Designing a minibinder for a tetratricopeptide repeat protein

This site on a tetratricopeptide repeat family protein from Synechococcales mixes leucines with charged side chains, spread over helices and loops. A binder, here a 72-residue minibinder, has to cover the greasy patches while accommodating the polar groups beside them.

Target sequence: MKASSCLEDLNLQRLDKALDHCNAVVVSHPGNPVPLTDRSLIQTLMGRDEEACADVSQALSLLKDQNKSRDPLLEHELDVRQQSCKQRDTMAGNG

Starting binder sequence: FSRPELRRIMEFVEKLEKIDPKDKDQVFLYTLVIGIKLNESKGFIERTDDPEIVRDYNEILKAFEEAVAAKQ

Predicted starting complex, target first:
């Protein structure tokens, strides 16, 4: 497992702890899209769709900006989430 | 595994395998997370020409289904 991952030991009753861990990892790894991808998932589980979508957009920007994406599957996962974000905004507004 | 992302999903399945079936919240959480990741990957898997990626995805899917069944 990569040192930049923050989805270790998820606890449904303590998603706030997982979010705090991801916040710290994002700050310490600002050019790494993986912790943003992880944080967006936690935020989705918590119902924070706007924040999750912002992290998806930032992670995709980092992947494309780096031109060195080793993980085309990760990019696809983020693309799927971004499409959901766009559909959500168009159909019902932010909710 | 052929891709880091697939290895990562398998690691979540391995964690699910170790979760006490009585801990319904954790079983639900990991089942949901794995399901989301498998669904998000499905489009790429369906388009890829790499048989190792397809085989790894199917191995993960089989392990996931077995892990879920073992919790019931």
């Amino acid at each position: 497992m990569k040192a930049s991952s923050c989805l270790e030991d998820l606890n449904l009753q303590r998603l706030d702890k997982a979010l705090d861990h991801c916040n710290a990892v994002v700050v310490s790894h600002p050019g790494n899209p993986v912790p943003l991808t992880d944080r967006s998932l936690i935020q989705t589980l918590m119902g924070r769709d706007e924040e999750a979508c912002a992290d998806v957009s930032q992670a995709l920007s980092l992947l494309k900006d780096q031109n060195k994406s080793r993980d085309p599957l990760l990019e696809h996962e983020l693309d799927v989430r971004q499409q959901s974000c766009k559909q959500r905004d168009t159909m019902a507004g932010n909710g | 595994f052929s891709r880091p992302e697939l290895r990562r999903i398998m690691e979540f399945v391995e964690k699910l395998e170790k979760i006490d079936p009585k801990d319904k919240d954790q079983v639900f959480l990991y089942t949901l997370v794995i399901g989301i990741k498998l669904n998000e990957s499905k489009g790429f898997i369906e388009r890829t020409d790499d048989p190792e990626i397809v085989r790894d995805y199917n191995e993960i899917l089989k392990a996931f289904e077995e892990a879920v069944a073992a919790k019931q």

All structures and outcomes here are computed predictions, and no affinity is measured. Each trial alters the working design, meaning the best binder so far.

Trial 1. Q: What does tryptophan in place of Arg8 do? A: It gives an equally good predicted binder. In the binder's first helix, arginine forms a salt bridge with target Asp38 and a hydrogen bond with target Ser5. Tryptophan instead lies against target Met1 and Leu7, so nonpolar contact may offset the lost polar bonds. The working design keeps arginine.

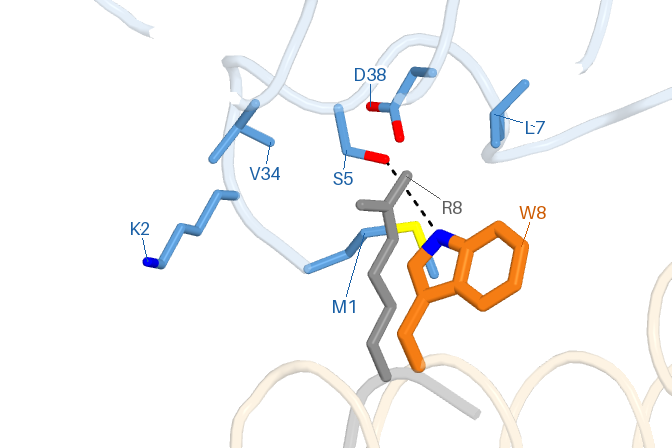
Tryptophan (orange) in place of Arg8 (gray), with target Met1, Ser5, Leu7 and Asp38 (blue). Throughout, dashed lines are the polar contacts of just the one model drawn; the description keeps to bonds found in a majority of the models.

Trial 2. Q: What about aspartate in place of Leu6, asparagine in place of Gln26 and valine in place of Leu29? A: The result is a far poorer predicted binder and is dropped. Originally, Leu6 touches target Leu73, Gln26 hydrogen bonds to the backbone of target Leu10 and Leu12, and Leu29 rests on that loop and target Leu45. The variant cannot be placed reliably, so its contacts are unknown. Shorter side chains and a charge beside leucine could each contribute.

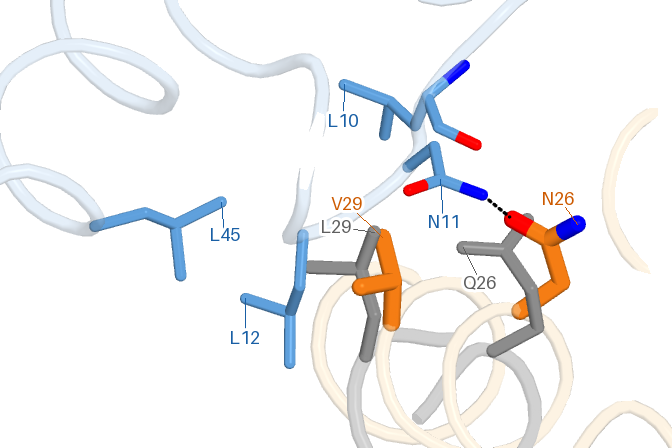
Valine in place of Leu29 and asparagine in place of Gln26, with target Leu10, Asn11, Leu12 and Leu45.

Trial 3. Q: How do tyrosine in place of Lys15, histidine in place of Asp25 and leucine in place of Ser41 fare? A: Together they make a poorer predicted binder and are not kept. Asp25, in the second helix, touches target Leu12 and hydrogen bonds to target Gln13, whereas histidine hardly reaches either. Position 15 stays peripheral, and Leu41 of the binder gains contact with target Leu73. Gln26 also loses a backbone bond, suggesting a loosened hold on the target loop.

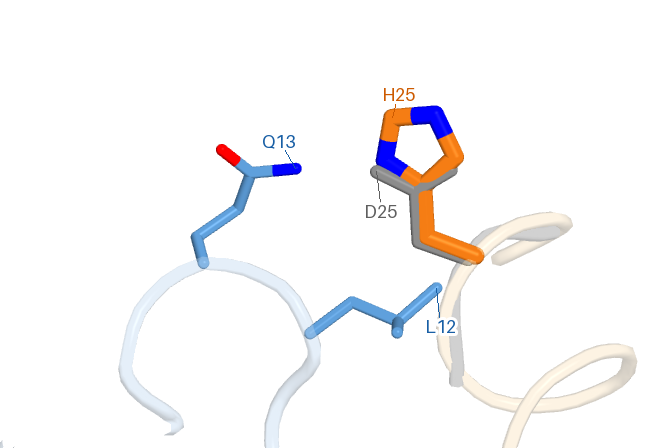
Histidine in place of Asp25, with target Leu12 and Gln13.

Trial 4. Q: What happens with arginine in place of Glu5? A: This is a better predicted binder and becomes the working design. Glutamate, in the first helix, puts a negative charge near target Asp71. Arginine keeps the contact with target Leu73 and Leu74 and adds a salt bridge to target Glu77, probably turning repulsion into attraction.

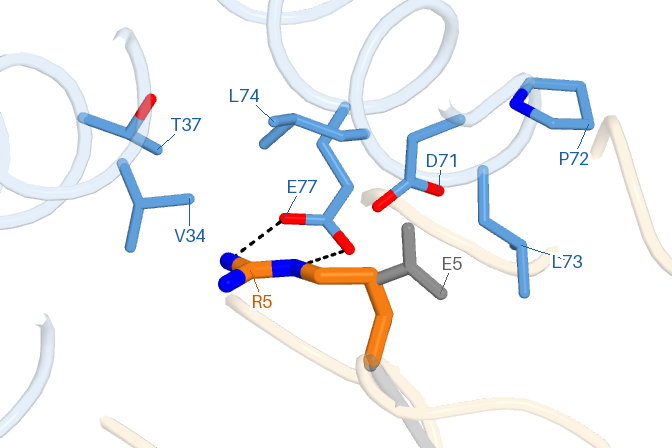
Arginine in place of Glu5, with target Asp71, Leu73, Leu74 and Glu77.

Trial 5. Q: What follows from asparagine in place of Arg5, arginine in place of Ile36 and leucine in place of Gly43? A: A much poorer predicted binder results, and it is discarded. Asn5 still touches the target leucines but loses the salt bridge. Arg36 gives up isoleucine's contact with target Leu41 and brings positive charge near target Arg81, while position 43 only grazes target His76. Either charge change could be costly.

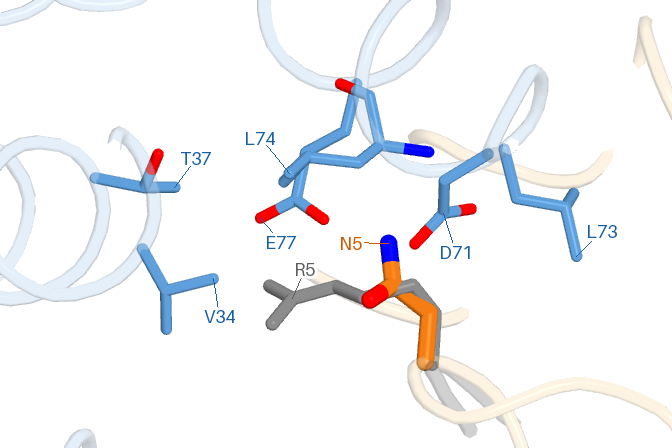
Asparagine in place of Arg5, with target Leu73, Leu74 and Glu77.

Trial 6. Q: And aspartate in place of Arg5? A: The design is a far poorer predicted binder, so arginine stays. Aspartate loses the bridge to target Glu77 and the contact with target Leu74, and sits near target Asp71. A short acid seems ill suited to this acidic patch.

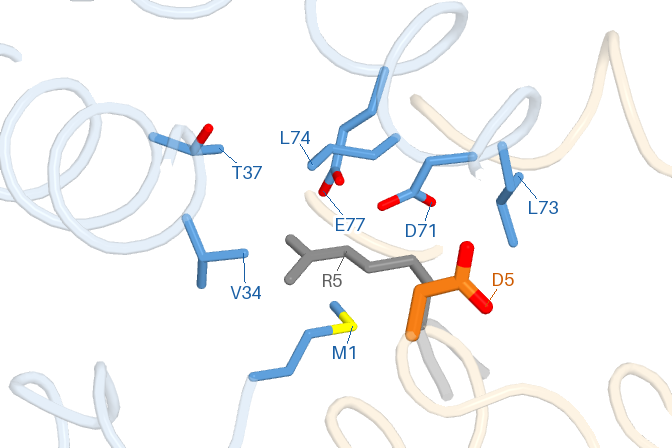
Aspartate in place of Arg5, with target Asp71, Leu73, Leu74 and Glu77.

Trial 7. Q: What comes of glutamine in place of Arg3? A: It is neither a better nor a poorer predicted binder, and the working design stands. Arg3, in the binder's opening loop, leans on target Leu73, which glutamine only brushes. That contact appears dispensable.

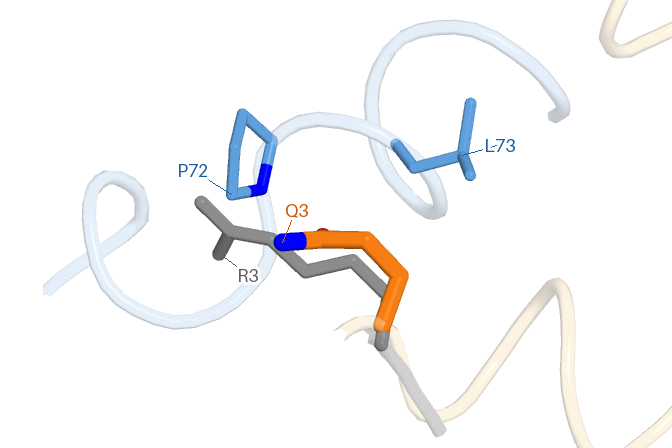
Glutamine in place of Arg3, with target Pro72 and Leu73.

Trial 8. Q: How does leucine in place of Lys37 fare? A: It yields a better predicted binder and is carried forward. In the second helix, lysine scarcely reaches target Leu7 and Leu41, and leucine scarcely reaches target Arg81. These contacts do not explain the gain, though removing a positive charge near that arginine may help.

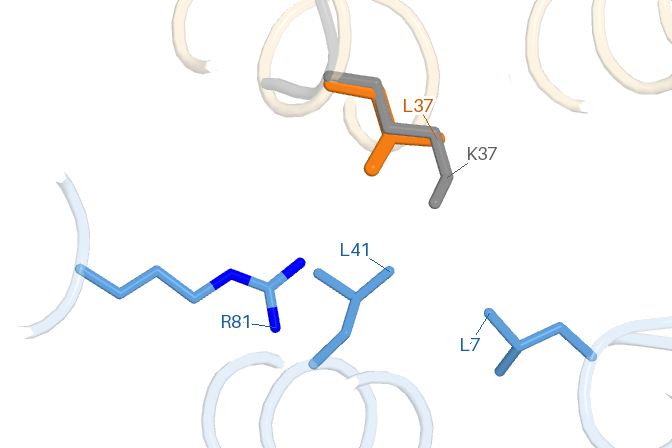
Leucine in place of Lys37, with target Leu7, Leu41 and Arg81.

Trial 9. Q: What does isoleucine in place of Glu40 do? A: It makes a poorer predicted binder, so glutamate remains. Both side chains reach from the second helix to target Glu77, Val80 and Arg81, but only glutamate forms a salt bridge with the arginine. That pairing seems to outweigh the repulsion from target Glu77.

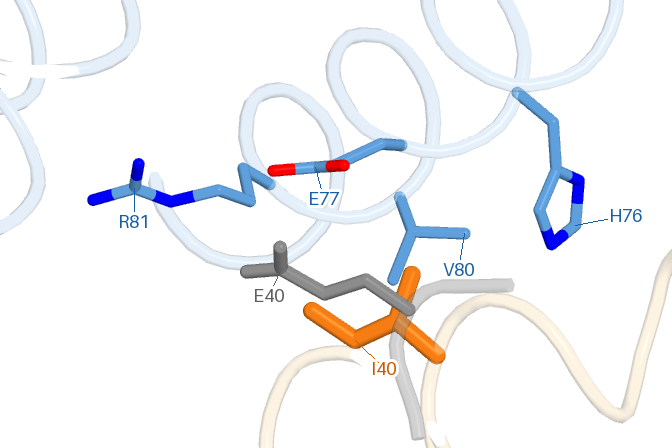
Isoleucine in place of Glu40, with target His76, Glu77, Val80 and Arg81.

Trial 10. Q: What about lysine in place of Glu14? A: The variant is a comparable predicted binder and is not adopted. Neither side chain at this first-helix position makes lasting contact with the target, which probably explains the indifference to charge.

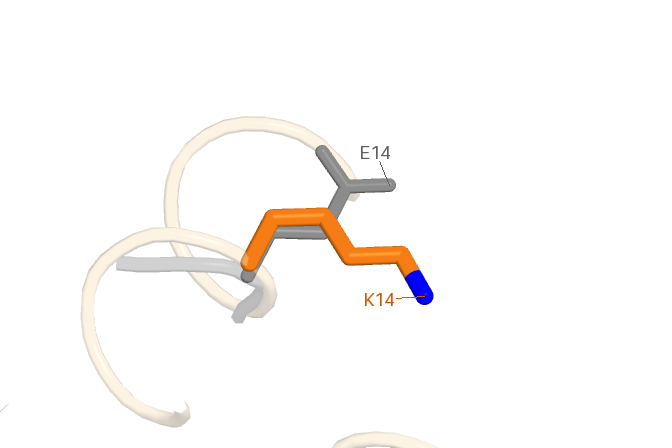
Lysine in place of Glu14, with no target residue near enough to draw.

Trial 11. Q: What happens with glutamine in place of Arg8? A: This is a much poorer predicted binder and is set aside. Arginine bridges to target Asp38 and bonds to the backbone of target Ser4, while glutamine bonds only to target Ser5. The lost bridge is an incomplete explanation, since Arg5 takes it up and tryptophan managed without it. Glutamine may lack tryptophan's compensating nonpolar contact.

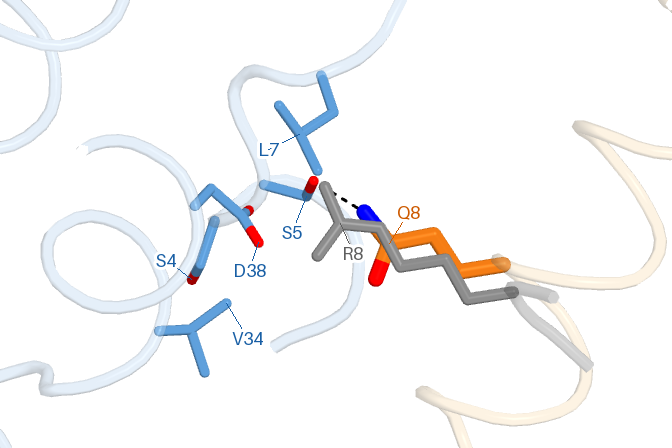
Glutamine in place of Arg8, with target Ser4, Ser5 and Asp38.

Trial 12. Q: What of methionine in place of Phe1, asparagine in place of Arg3 and glutamine in place of Arg8? A: The combination is a better predicted binder and becomes the working design. Position 1 has no stable target contact either way, and Asn3 eases away from target Leu73. Gln8 now hydrogen bonds to target Asp38, which Arg5 also bridges, and Phe12 gains contact with target Leu10. Since glutamine alone fares badly, its effect evidently depends on the accompanying replacements, and none can take sole credit.

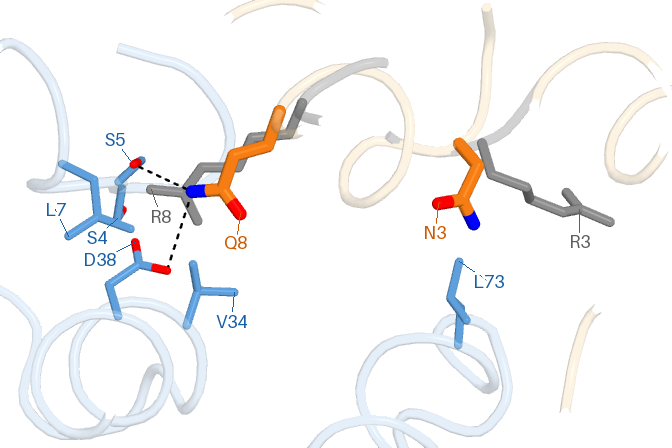
Glutamine in place of Arg8 and asparagine in place of Arg3, with target Ser5, Asp38 and Leu73.

Trial 13. Q: What does asparagine in place of Arg5 do on its own? A: It gives a poorer predicted binder and is not kept. Asparagine still touches target Leu73 and Leu74 and hydrogen bonds to target Glu77. One neutral bond apparently cannot replace arginine's salt bridges to target Asp38 and Glu77.

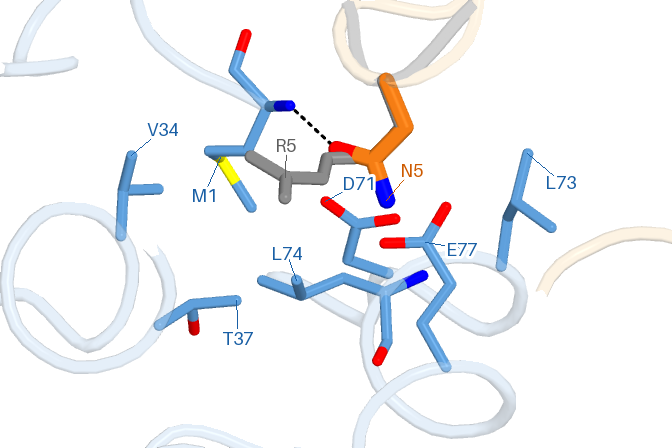
Asparagine in place of Arg5, with target Asp71, Leu73, Leu74 and Glu77.

Trial 14. Q: And tyrosine in place of Arg5? A: A far poorer predicted binder emerges, and arginine stays. Tyrosine hydrogen bonds to target Glu77 but loses both salt bridges and the contact with target Leu74. Phe44 also loses its backbone bond to target His76, so the rigid ring may disturb the wider fit.

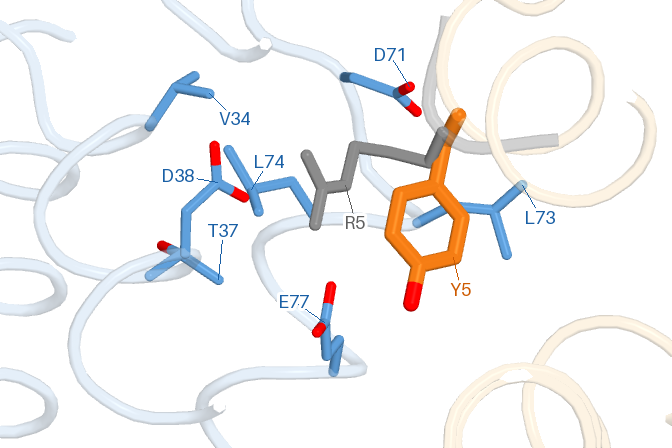
Tyrosine in place of Arg5, with target Asp38, Leu73, Leu74 and Glu77.

Trial 15. Q: How does isoleucine in place of Leu29 fare? A: The design is a poorer predicted binder, so leucine is retained in the second helix. Isoleucine still meets target Leu10 and Leu12 but misses target Asn11, and Gln26 loses its bond to the backbone of target Leu12. Branching nearer the main chain probably fits this loop less well.

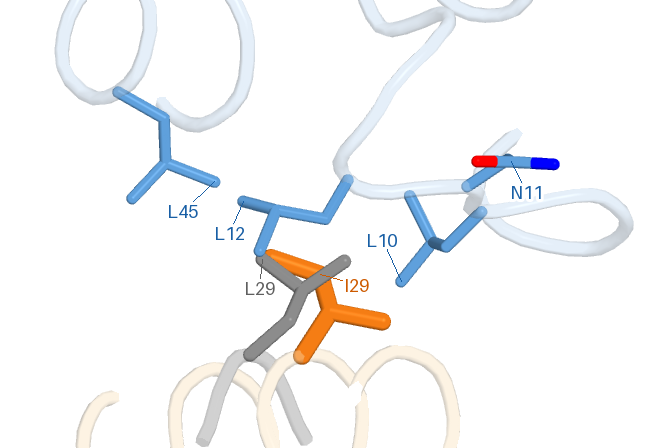
Isoleucine in place of Leu29, with target Leu10, Asn11, Leu12 and Leu45.

Trial 16. Q: What follows from alanine in place of Ser41, serine in place of Lys42 and glutamine in place of Glu52? A: They produce a better predicted binder, and all are carried forward. Position 41 only skims target Leu73 and His76 before and after, while positions 42 and 52 have no persistent target contact. The contacts leave the gain unexplained, although alanine may steady the second helix.

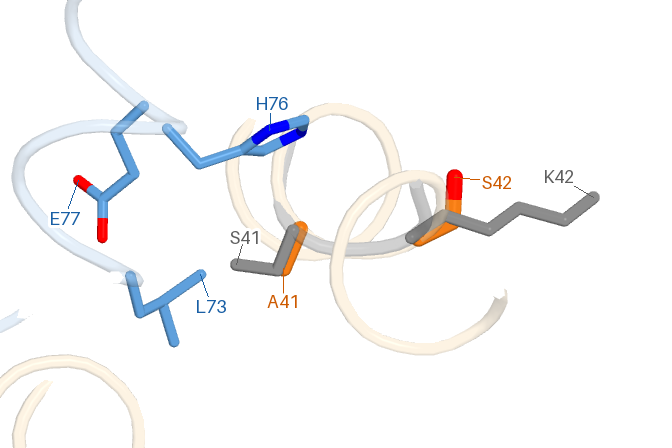
Alanine in place of Ser41 and serine in place of Lys42, with target Leu73, His76 and Glu77.

Trial 17. Q: What about methionine in place of Leu6, isoleucine in place of Tyr30 and isoleucine in place of Val33? A: This is a poorer predicted binder and is dropped. Met6 largely loses contact with target Leu73. Ile30 touches target Leu12 but cannot make tyrosine's hydrogen bond to the backbone of target Leu10, and position 33 shifts from target Leu45 to target Leu41. The lost bond is a plausible cause, but it is not tested alone.

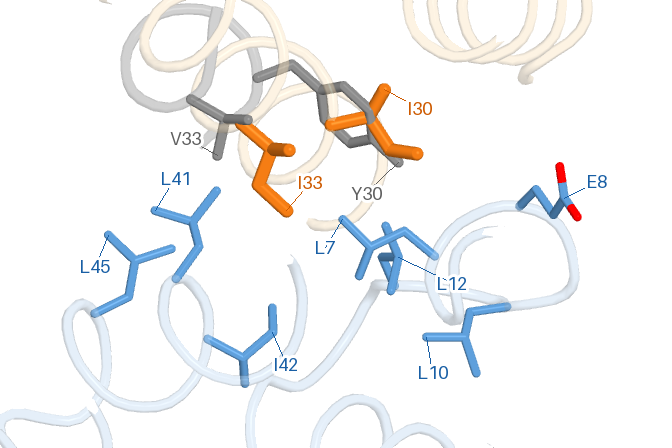
Isoleucine in place of both Val33 and Tyr30, with target Leu10, Leu12, Leu41 and Leu45.

The best design overall comes from trial 16 and is a far better predicted binder than the start. It carries Met1, Asn3, Arg5, Gln8, Leu37, Ala41, Ser42 and Gln52, and its interface is modelled with confidence.

Final binder sequence: MSNPRLRQIMEFVEKLEKIDPKDKDQVFLYTLVIGILLNEASGFIERTDDPQIVRDYNEILKAFEEAVAAKQ

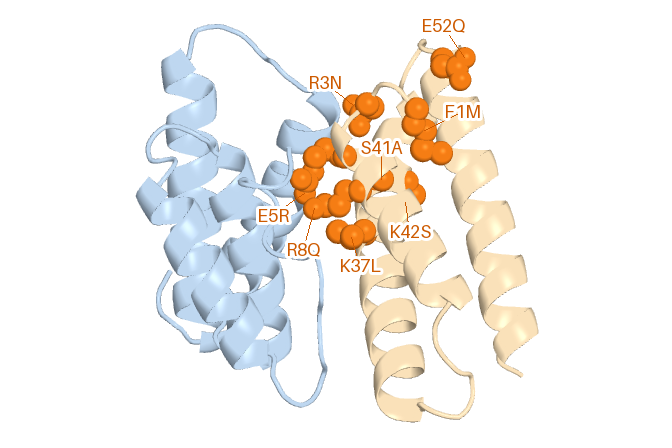
The final complex, with the target pale blue, the binder pale orange and side chains that differ from the start as orange spheres.

The predictions favor arginine at binder position 5, where it lies along target Leu73 and Leu74 and pairs with target Asp38 and Glu77. Nearby, Leu6 covers target Leu73 and Gln8 bonds to target Asp38, although glutamine is favored only alongside the replacements at positions 1 and 3. The target loop from Leu7 to Gln13 is held by the binder's nonpolar Phe12 and Leu29 and by hydrogen bonds from Asp25, Gln26 and Tyr30. Farther along the second helix, the predictions prefer leucine to lysine at 37 and glutamate to isoleucine at 40, opposite target Arg81, while Phe44 covers target Pro72, Leu73 and His76. They disfavor acidic or neutral replacements at 5, isoleucine at 29 and combinations that sacrifice hydrogen bonds to the target loop.